# Replacements in a nanobody designed against a Treponema phage minor tail protein

The target is a phage minor tail protein from Treponema, or possibly one domain of it: MITFPFPITKLYGVQTGYVDNAVKQQYDSGRVVAWQKNTVVKRKYAVSCSVTRAQAQIFDEWYTKTLGGNGQPFSAPNLEGSAVQTVYRMDSPPTIEGQAYKTISMEWIEV

The starting nanobody, numbered sequentially along its chain, is: DVQLVESGGGLVQPGGSLRLSCAASESIISFYPMAWYRQGPGEQRELVAVISSKGGTAYADSVKGRFTISRDNAKNMVYLLMSNLRPEDTAVYYCNRNGREPWGQGTQVTVSS

Predicted structure:
């Protein structure tokens, strides 16, 4: 399993959210009927990583060449604090912003 | 299919130094970040150091300032220079493309008084 290229201690600002698991249908009467997409609600996380330019190159090469895109699974230590390796995928393409120091912003979803 | 062979491990006293080597069978590794991992007795494999294709590096906090990762793309080699070794550095050390199969057999480093 491909692993995230930085130690867990490099990550900060972890925010936990949930994947919308509802499918809704609105009828002409105004009535809404809803049902569950999946039997299990998945967690998603917004995470950040502050890096130098050289470290941003590590991430860029890992994302584009090792992982091969935002839909591919990877492992990392559990974001909720256990040492257990957990499988994630990126819910959207990551962004890299900044000049001398870069911020990598990511959205991870539990697989 | 890239084969990775780790070497350079051994028994060393606390405060000592070792240089680990990783030989890759294919030059394609020169386009990937390469990493060293370690696994102590009863522990999960943990990331120690990573190096980009252009030589940028990052380290686990536990080894920062003591270990140096480097690479020689012309020779398909990755290295880990370990200095000021401590008993807690005792582990099997592996080099890898951040978890891509296959893994090598690793090289044992033992630090004991």
């Amino acid at each position: 399993m491909i692993t995230f290229p930085f130690p867990i201690t490099k990550l900060y600002g972890v925010q936990t959210g949930y994947v919308d698991n509802a499918v809704k249908q609105q009828y002409d009467s105004g009535r809404v009927v809803a049902w569950q997409k999946n039997t299990v609600v998945k967690r998603k996380y917004a995470v950040s990583c502050s890096v130098t330019r050289a470290q941003a190159q590590i991430f860029d090469e890992w994302y584009t060449k090792t992982l091969g895109g935002n839909g591919q699974p990877f492992s990392a230590p559990n974001l909720e604090g256990s040492a257990v390796q957990t499988v994630y995928r990126m819910d959207s393409p990551p962004t890299i912003e900044g000049q001398a120091y870069k911020t990598i912003s990511m959205e991870w979803i539990e697989v | 299919d890239v084969q990775l062979v780790e070497s350079g491990g051994g028994l060393v006293q606390p405060g000592g130094s070792l240089r680990l080597s990783c030989a890759a069978s294919e030059s394609i590794i020169s386009f990937y970040p390469m990493a060293w991992y370690r696994q102590g007795p009863g522990e999960q494999r943990e990331l120690v150091a990573v190096i980009s294709s252009k030589g940028g590096t990052a380290y686990a906090d536990s080894v920062k300032g003591r270990f140096t990762i480097s690479r020689d793309n012309a020779k398909n080699m990755v290295y880990l220079l370990m200095s000021n070794l401590r008993p807690e550095d005792t582990a099997v050390y592996y080099c890898n493309r951040n978890g891509r199969e296959p893994w090598g057999q690793g090289t044992q480093v033992t630090v004991s008084s």

All structures and outcomes here are computed rather than measured, so real binding may differ.

## Round 1: A58W and G99S

Would a nanobody with A58W and G99S bind more weakly than the starting design, or more strongly? Far more weakly, the model predicts. Binder A58 in CDR2 rests against target F6 and Q55, while G99 in CDR3 grazes target M1, I2 and T3. The variant cannot be placed confidently. Either larger side chain could be crowding the interface.

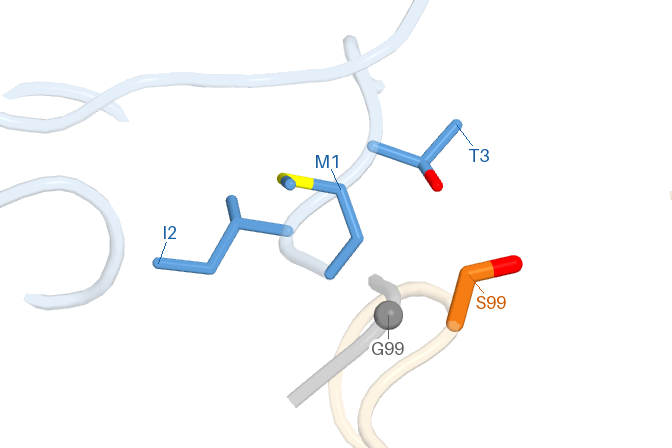
G99S beside target M1, I2 and T3, with the old side chain gray, the new one orange and target residues blue. The close-ups each come from a single predicted structure, whose polar contacts are dashed; the text goes by what most predictions agree on, which may be fewer bonds.

## Round 2: F31W

Would F31W hurt the binder's grip on the target? No, it is predicted to improve it, and the replacement is kept. This CDR1 position hydrogen-bonds to target K65 through its backbone with either ring. Binder T57 gains a backbone hydrogen bond to target Q55, so the benefit may be indirect.

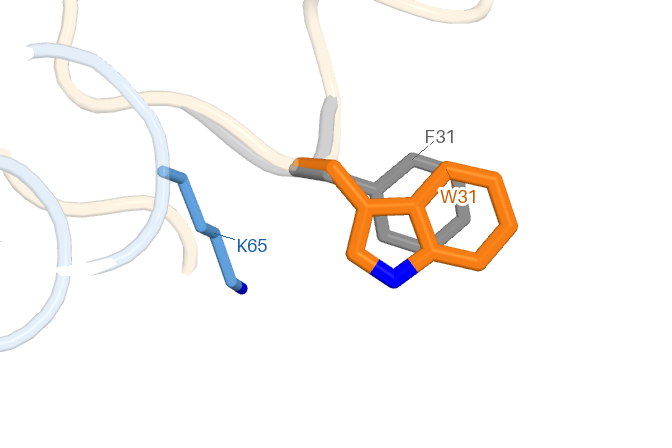
F31W beside target K65.

## Round 3: G56V

Is G56V harmful or helpful to the complex? Harmful, by prediction, so it is dropped. The CDR2 glycine only skims target A54, Q57 and I58. Valine packs against target A54, Q55 and I58, but binder A58 loses target Q55. The branched side chain may nudge the loop out of position.

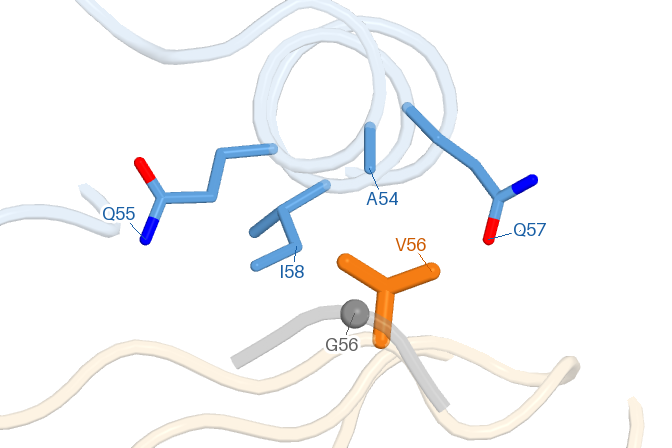
G56V with target A54, Q55, Q57 and I58.

## Round 4: Y32D and Y59V

What happens to binding when the binder carries Y32D and Y59V? Predicted binding deteriorates sharply, and both tyrosines stay. Binder Y32 lies against target K65 and T66, whereas binder Y59 hardly reaches target P7. Without these rings, no reliable complex emerges, and the blame cannot be divided.

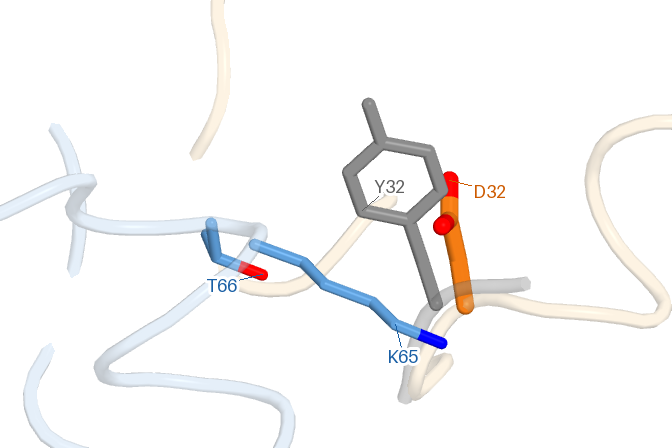
Y32D beside target K65 and T66.

## Round 5: G99T

Good or bad for binding: G99T? Very bad, the model suggests, so glycine remains. Binder G99 makes only slight contact with target M1, I2 and T3, yet threonine leaves the binding position uncertain. The loop may need glycine's flexibility or small size beside the target's N-terminus, which would also fit round 1.

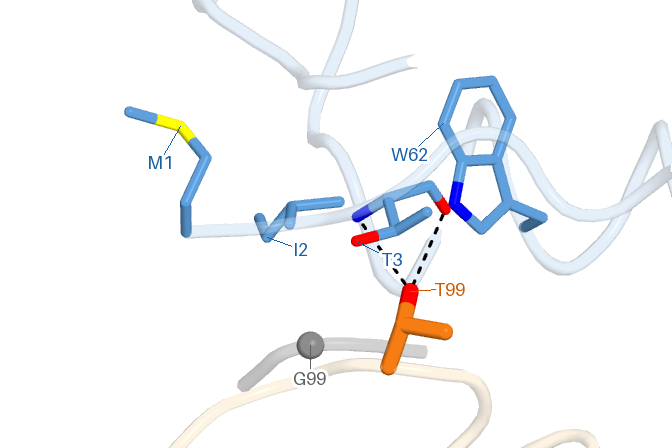
G99T with target M1, I2, T3 and W62.

## Round 6: P33W

Would the P33W variant bind more weakly than the best design so far, or more strongly? More weakly, by prediction, and it is set aside. The CDR1 proline sits against target E61 and W62. Tryptophan instead meets target P73, V87 and V111 in a different binding arrangement, perhaps because the original site cannot fit it.

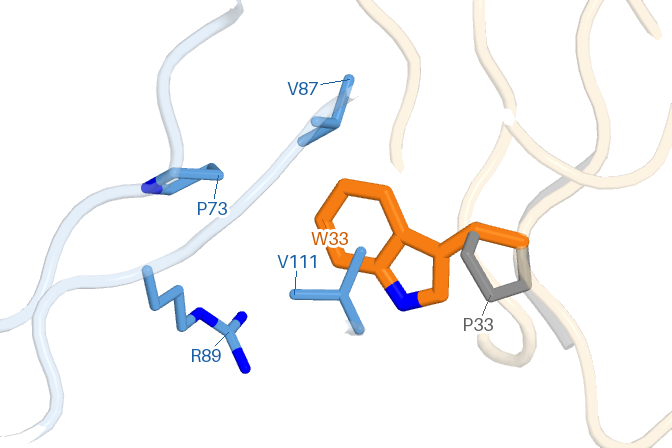
P33W near target P73, V87, R89 and V111, with the earlier binder overlaid.

## Round 7: S53Y

Would S53Y hurt the binder's grip? Yes, it is expected to weaken binding, and it is not kept. Binder S53 hydrogen-bonds to target E61 through both backbone and side chain. With tyrosine, the binder docks differently and the ring lies on target K42. A short hydroxyl side chain probably suits the glutamate better.

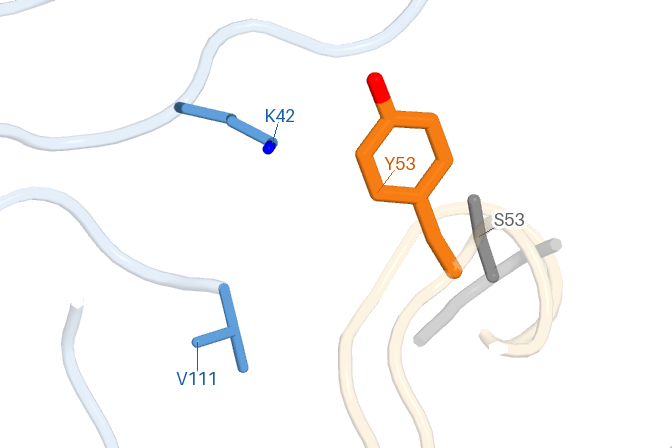
S53Y near target K42 and V111, with the earlier binder overlaid.

## Round 8: G56S and T57I

Is pairing G56S with T57I harmful or helpful? Very harmful in the model, so neither is retained. Binder S56 packs against target A54 and Q57 and hydrogen-bonds to the latter, but binder I57 lacks threonine's backbone bond to target Q55.

Elsewhere, binder G99 and E101 gain hydrogen bonds to the target's N-terminal stretch, while binder Y37 loses its bond to target T3 and CDR1 loses packing on target W62 and T66. New hydrogen bonds alone do not ensure a better prediction.

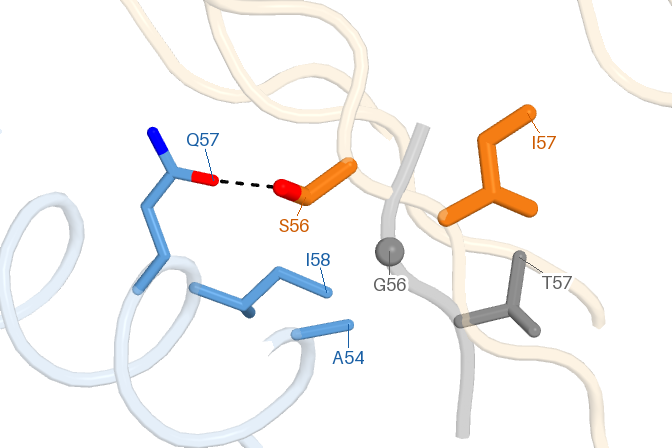
G56S and T57I with target A54, Q57 and I58.

## Round 9: R100H

What happens to binding with R100H? It is predicted to fall steeply, so the replacement is rejected. Binder R100 lies along target I2 and T66 and hydrogen-bonds to the backbone of target K65. Histidine yields no trustworthy placement, possibly because its rigid, polar ring cannot imitate arginine's aliphatic stem.

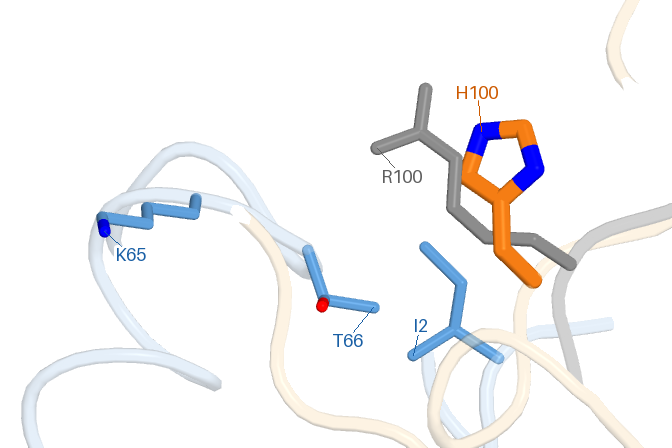
R100H with target I2, K65 and T66.

## Round 10: N98W

Good or bad for binding: N98W? Very bad, as computed, and it is discarded. Binder N98 pairs backbone to backbone with target T3 and packs against target P5 and W62. Tryptophan also reaches target I58 and T66 and still hydrogen-bonds to T3, but the backbone pairing disappears, as does binder Y32's packing. Its bulk may wedge the chains apart.

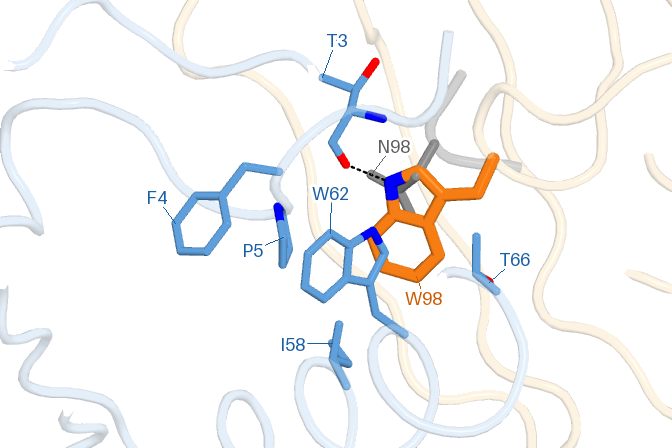
N98W among target T3, P5, I58, W62 and T66.

## Round 11: I51L and Y59V

Would I51L with Y59V make binding weaker than in the best design so far, or stronger? Much weaker, the model predicts, and neither is adopted. Binder I51 and Y59 merely brush target I58 and P7, respectively, so contacts do not explain why the docking becomes uncertain. These residues may support CDR2's shape.

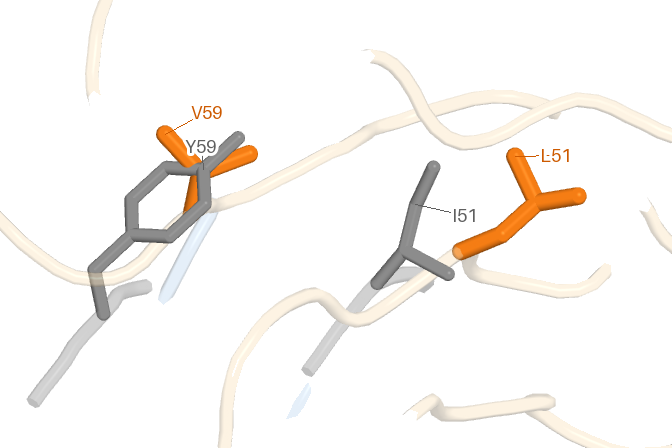
The binder's I51L and Y59V replacements.

## Round 12: A58S

Would A58S hurt the binder's grip? Yes, predicted binding weakens greatly, and alanine stays. Binder A58 nestles against target F6 and Q55, while the serine variant has no dependable fit. A hydroxyl is probably costly to bury beside the phenylalanine ring.

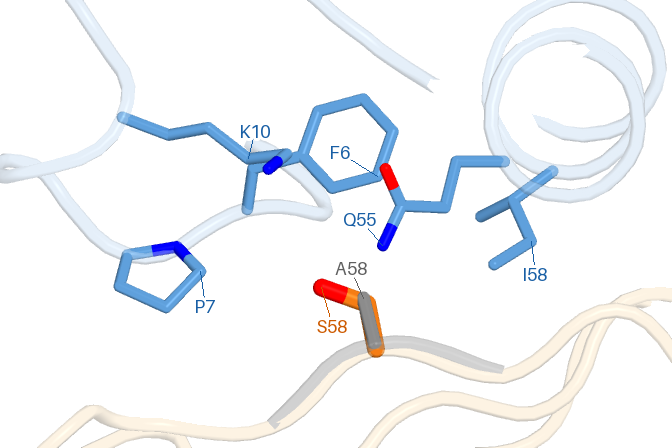
A58S overlaid on the earlier complex, near target F6, P7, Q55 and I58.

## Round 13: N98L

Is N98L harmful or helpful to the complex? Helpful, by prediction, and it joins F31W in the best design so far. Leucine preserves the backbone pairing with target T3 and the packing against target P5 and W62, whose rings plausibly prefer a hydrocarbon to an amide. Binder Y37 gains packing on target T3, although binder Y32, P33 and L47 lose target T66, W62 and F6, respectively.

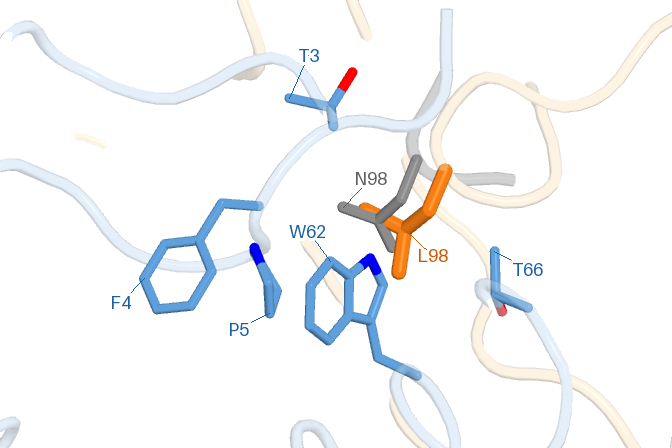
N98L among target T3, F4, P5, W62 and T66.

## Round 14: R97N and L98W

What happens when the binder carries R97N and L98W? Modelled binding deteriorates badly, and both are dropped. Binder R97 scarcely meets target T66, while binder L98 engages target T3, P5 and W62. The variant finds no convincing position. Round 10 makes tryptophan a suspect, but R97N may contribute.

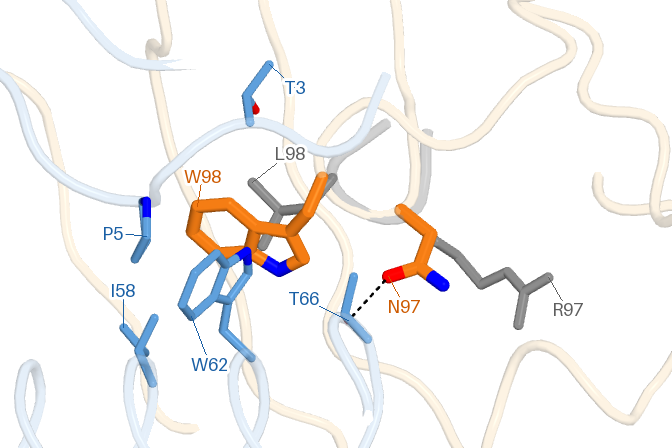
R97N and L98W with target T3, P5, I58, W62 and T66.

## Round 15: L98I

Good or bad for binding: L98I? Very bad, according to the prediction, so leucine remains. Isoleucine keeps the contacts with target T3, P5 and W62, and only binder Y37's packing on T3 is lost. That hardly explains so large a drop, though branching next to the backbone may fit poorly.

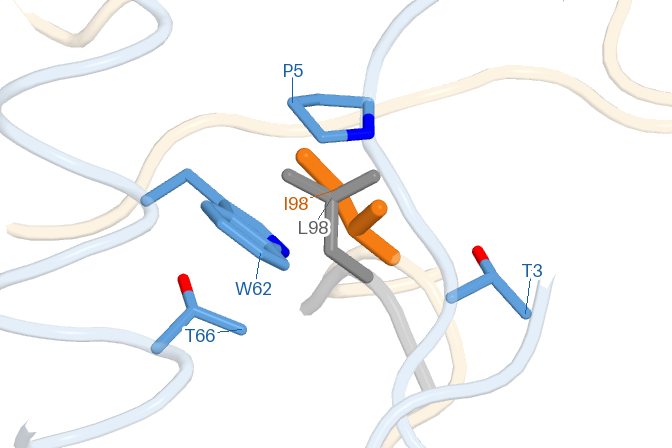
L98I with target T3, P5, W62 and T66.

## Round 16: G56L and L98I

Would the variant with G56L and L98I bind more weakly or more strongly? Far more weakly in the model, and it is set aside. Binder L56 reaches target A54 and Q57, but binder S52 loses target Q57 and I58. Binder I98 again keeps leucine's contacts while Y37 loses its packing on target T3. Since L98I fares badly alone, G56L's share is unclear.

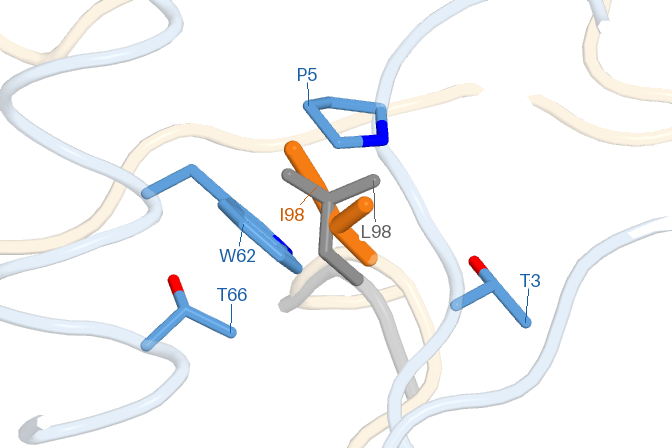
L98I beside target T3, P5, W62 and T66.

## Round 17: S53T and R100L

Would S53T with R100L hurt the binder's grip? No, the pair is expected to improve it, and both carry forward. Binder T53 keeps serine's hydrogen bonds to target E61 and adds packing against it. Binder L100 still covers target I2 and T66 without arginine's bond to the T66 backbone, suggesting that aliphatic contact matters more there. Either replacement, or both, could supply the gain.

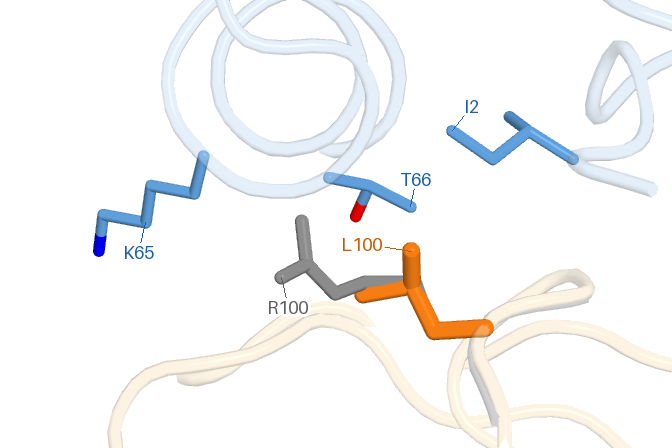
R100L with target I2, K65 and T66.

## Round 18: A58S

Is A58S harmful or helpful in this updated binder? Very harmful, by prediction, and alanine is retained. Binder A58 now packs only against target F6, and serine again leaves the complex ill-defined. This supports a need for a nonpolar side chain here.

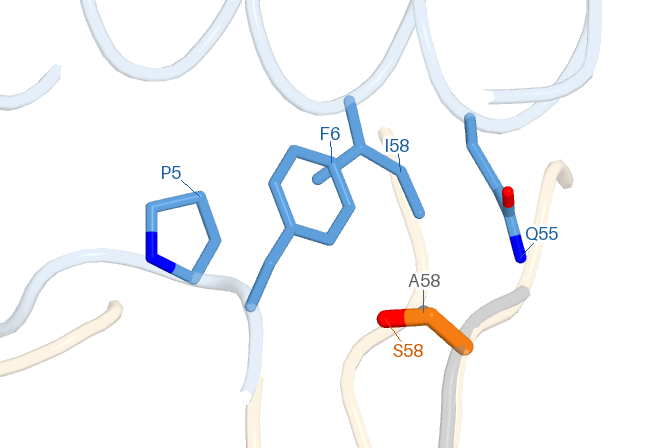
A58S overlaid on the earlier complex, near target P5, F6, Q55 and I58.

## Round 19: L98N and L100R

What happens to binding with L98N and L100R? It is predicted to deteriorate severely, so both leucines stay. Between them they engage target I2, T3, P5, W62 and T66, whereas the restored residues hold no consistent contact. Binder K54 also loses target Q57, and binder G99 its backbone bond with target M1. Binder T53 apparently cannot sustain the improvement without the leucines.

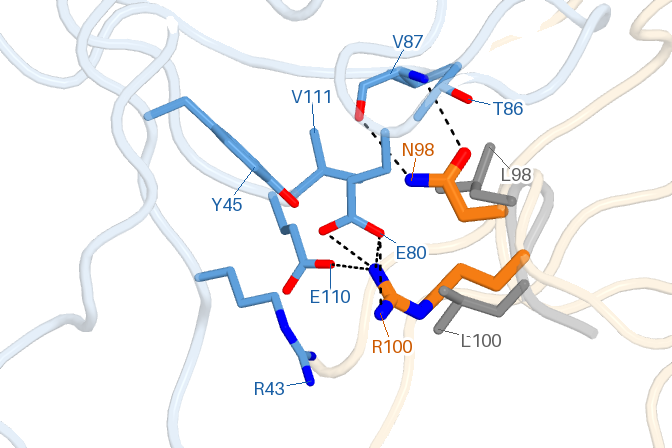
L98N and L100R near target R43, Y45, E80 and V111, with the earlier binder overlaid.

## The resulting design

The best design overall comes from round 17 and carries F31W, S53T, N98L and R100L. Its interface is confidently modelled, and it is predicted to bind far better than the start.

Its sequence is: DVQLVESGGGLVQPGGSLRLSCAASESIISWYPMAWYRQGPGEQRELVAVISTKGGTAYADSVKGRFTISRDNAKNMVYLLMSNLRPEDTAVYYCNRLGLEPWGQGTQVTVSS

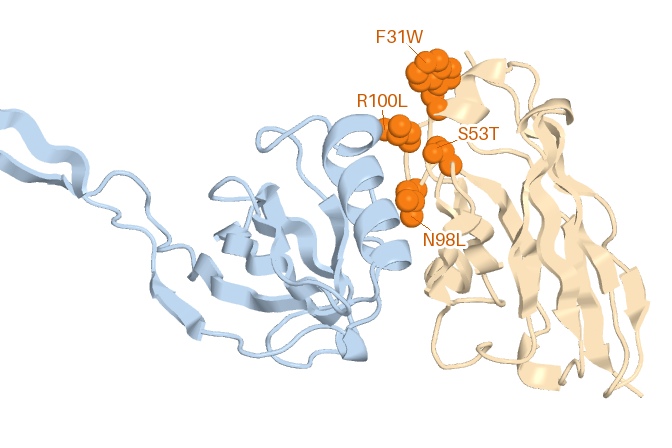
The whole complex, with the target pale blue, the binder pale orange and side chains that differ from the start as orange spheres.

## What this target wants from a binder

The predictions favor a CDR3 that pairs its backbone with target M1 and T3. They favor leucine at binder position 98 against target P5 and W62, glycine at 99, and an aliphatic surface at 100 against target I2 and T66. The binder's framework adds Y37 on target T3 and L47 on target P5.

Along the target's helical face, they favor a short hydroxyl side chain at binder position 53 and proline at 33, both meeting target E61, plus tryptophan at binder position 31, whose backbone bonds to target K65. Binder position 58 does best as alanine beside target F6.

They disfavor large rings at binder positions 33, 53 and 98, as well as valine at 56, serine at 58, isoleucine at 98, threonine at 99 and histidine at 100. Replacements at 32, 51, 57, 59 and 97 also fare poorly, but appear only in pairs, so their individual effects remain uncertain.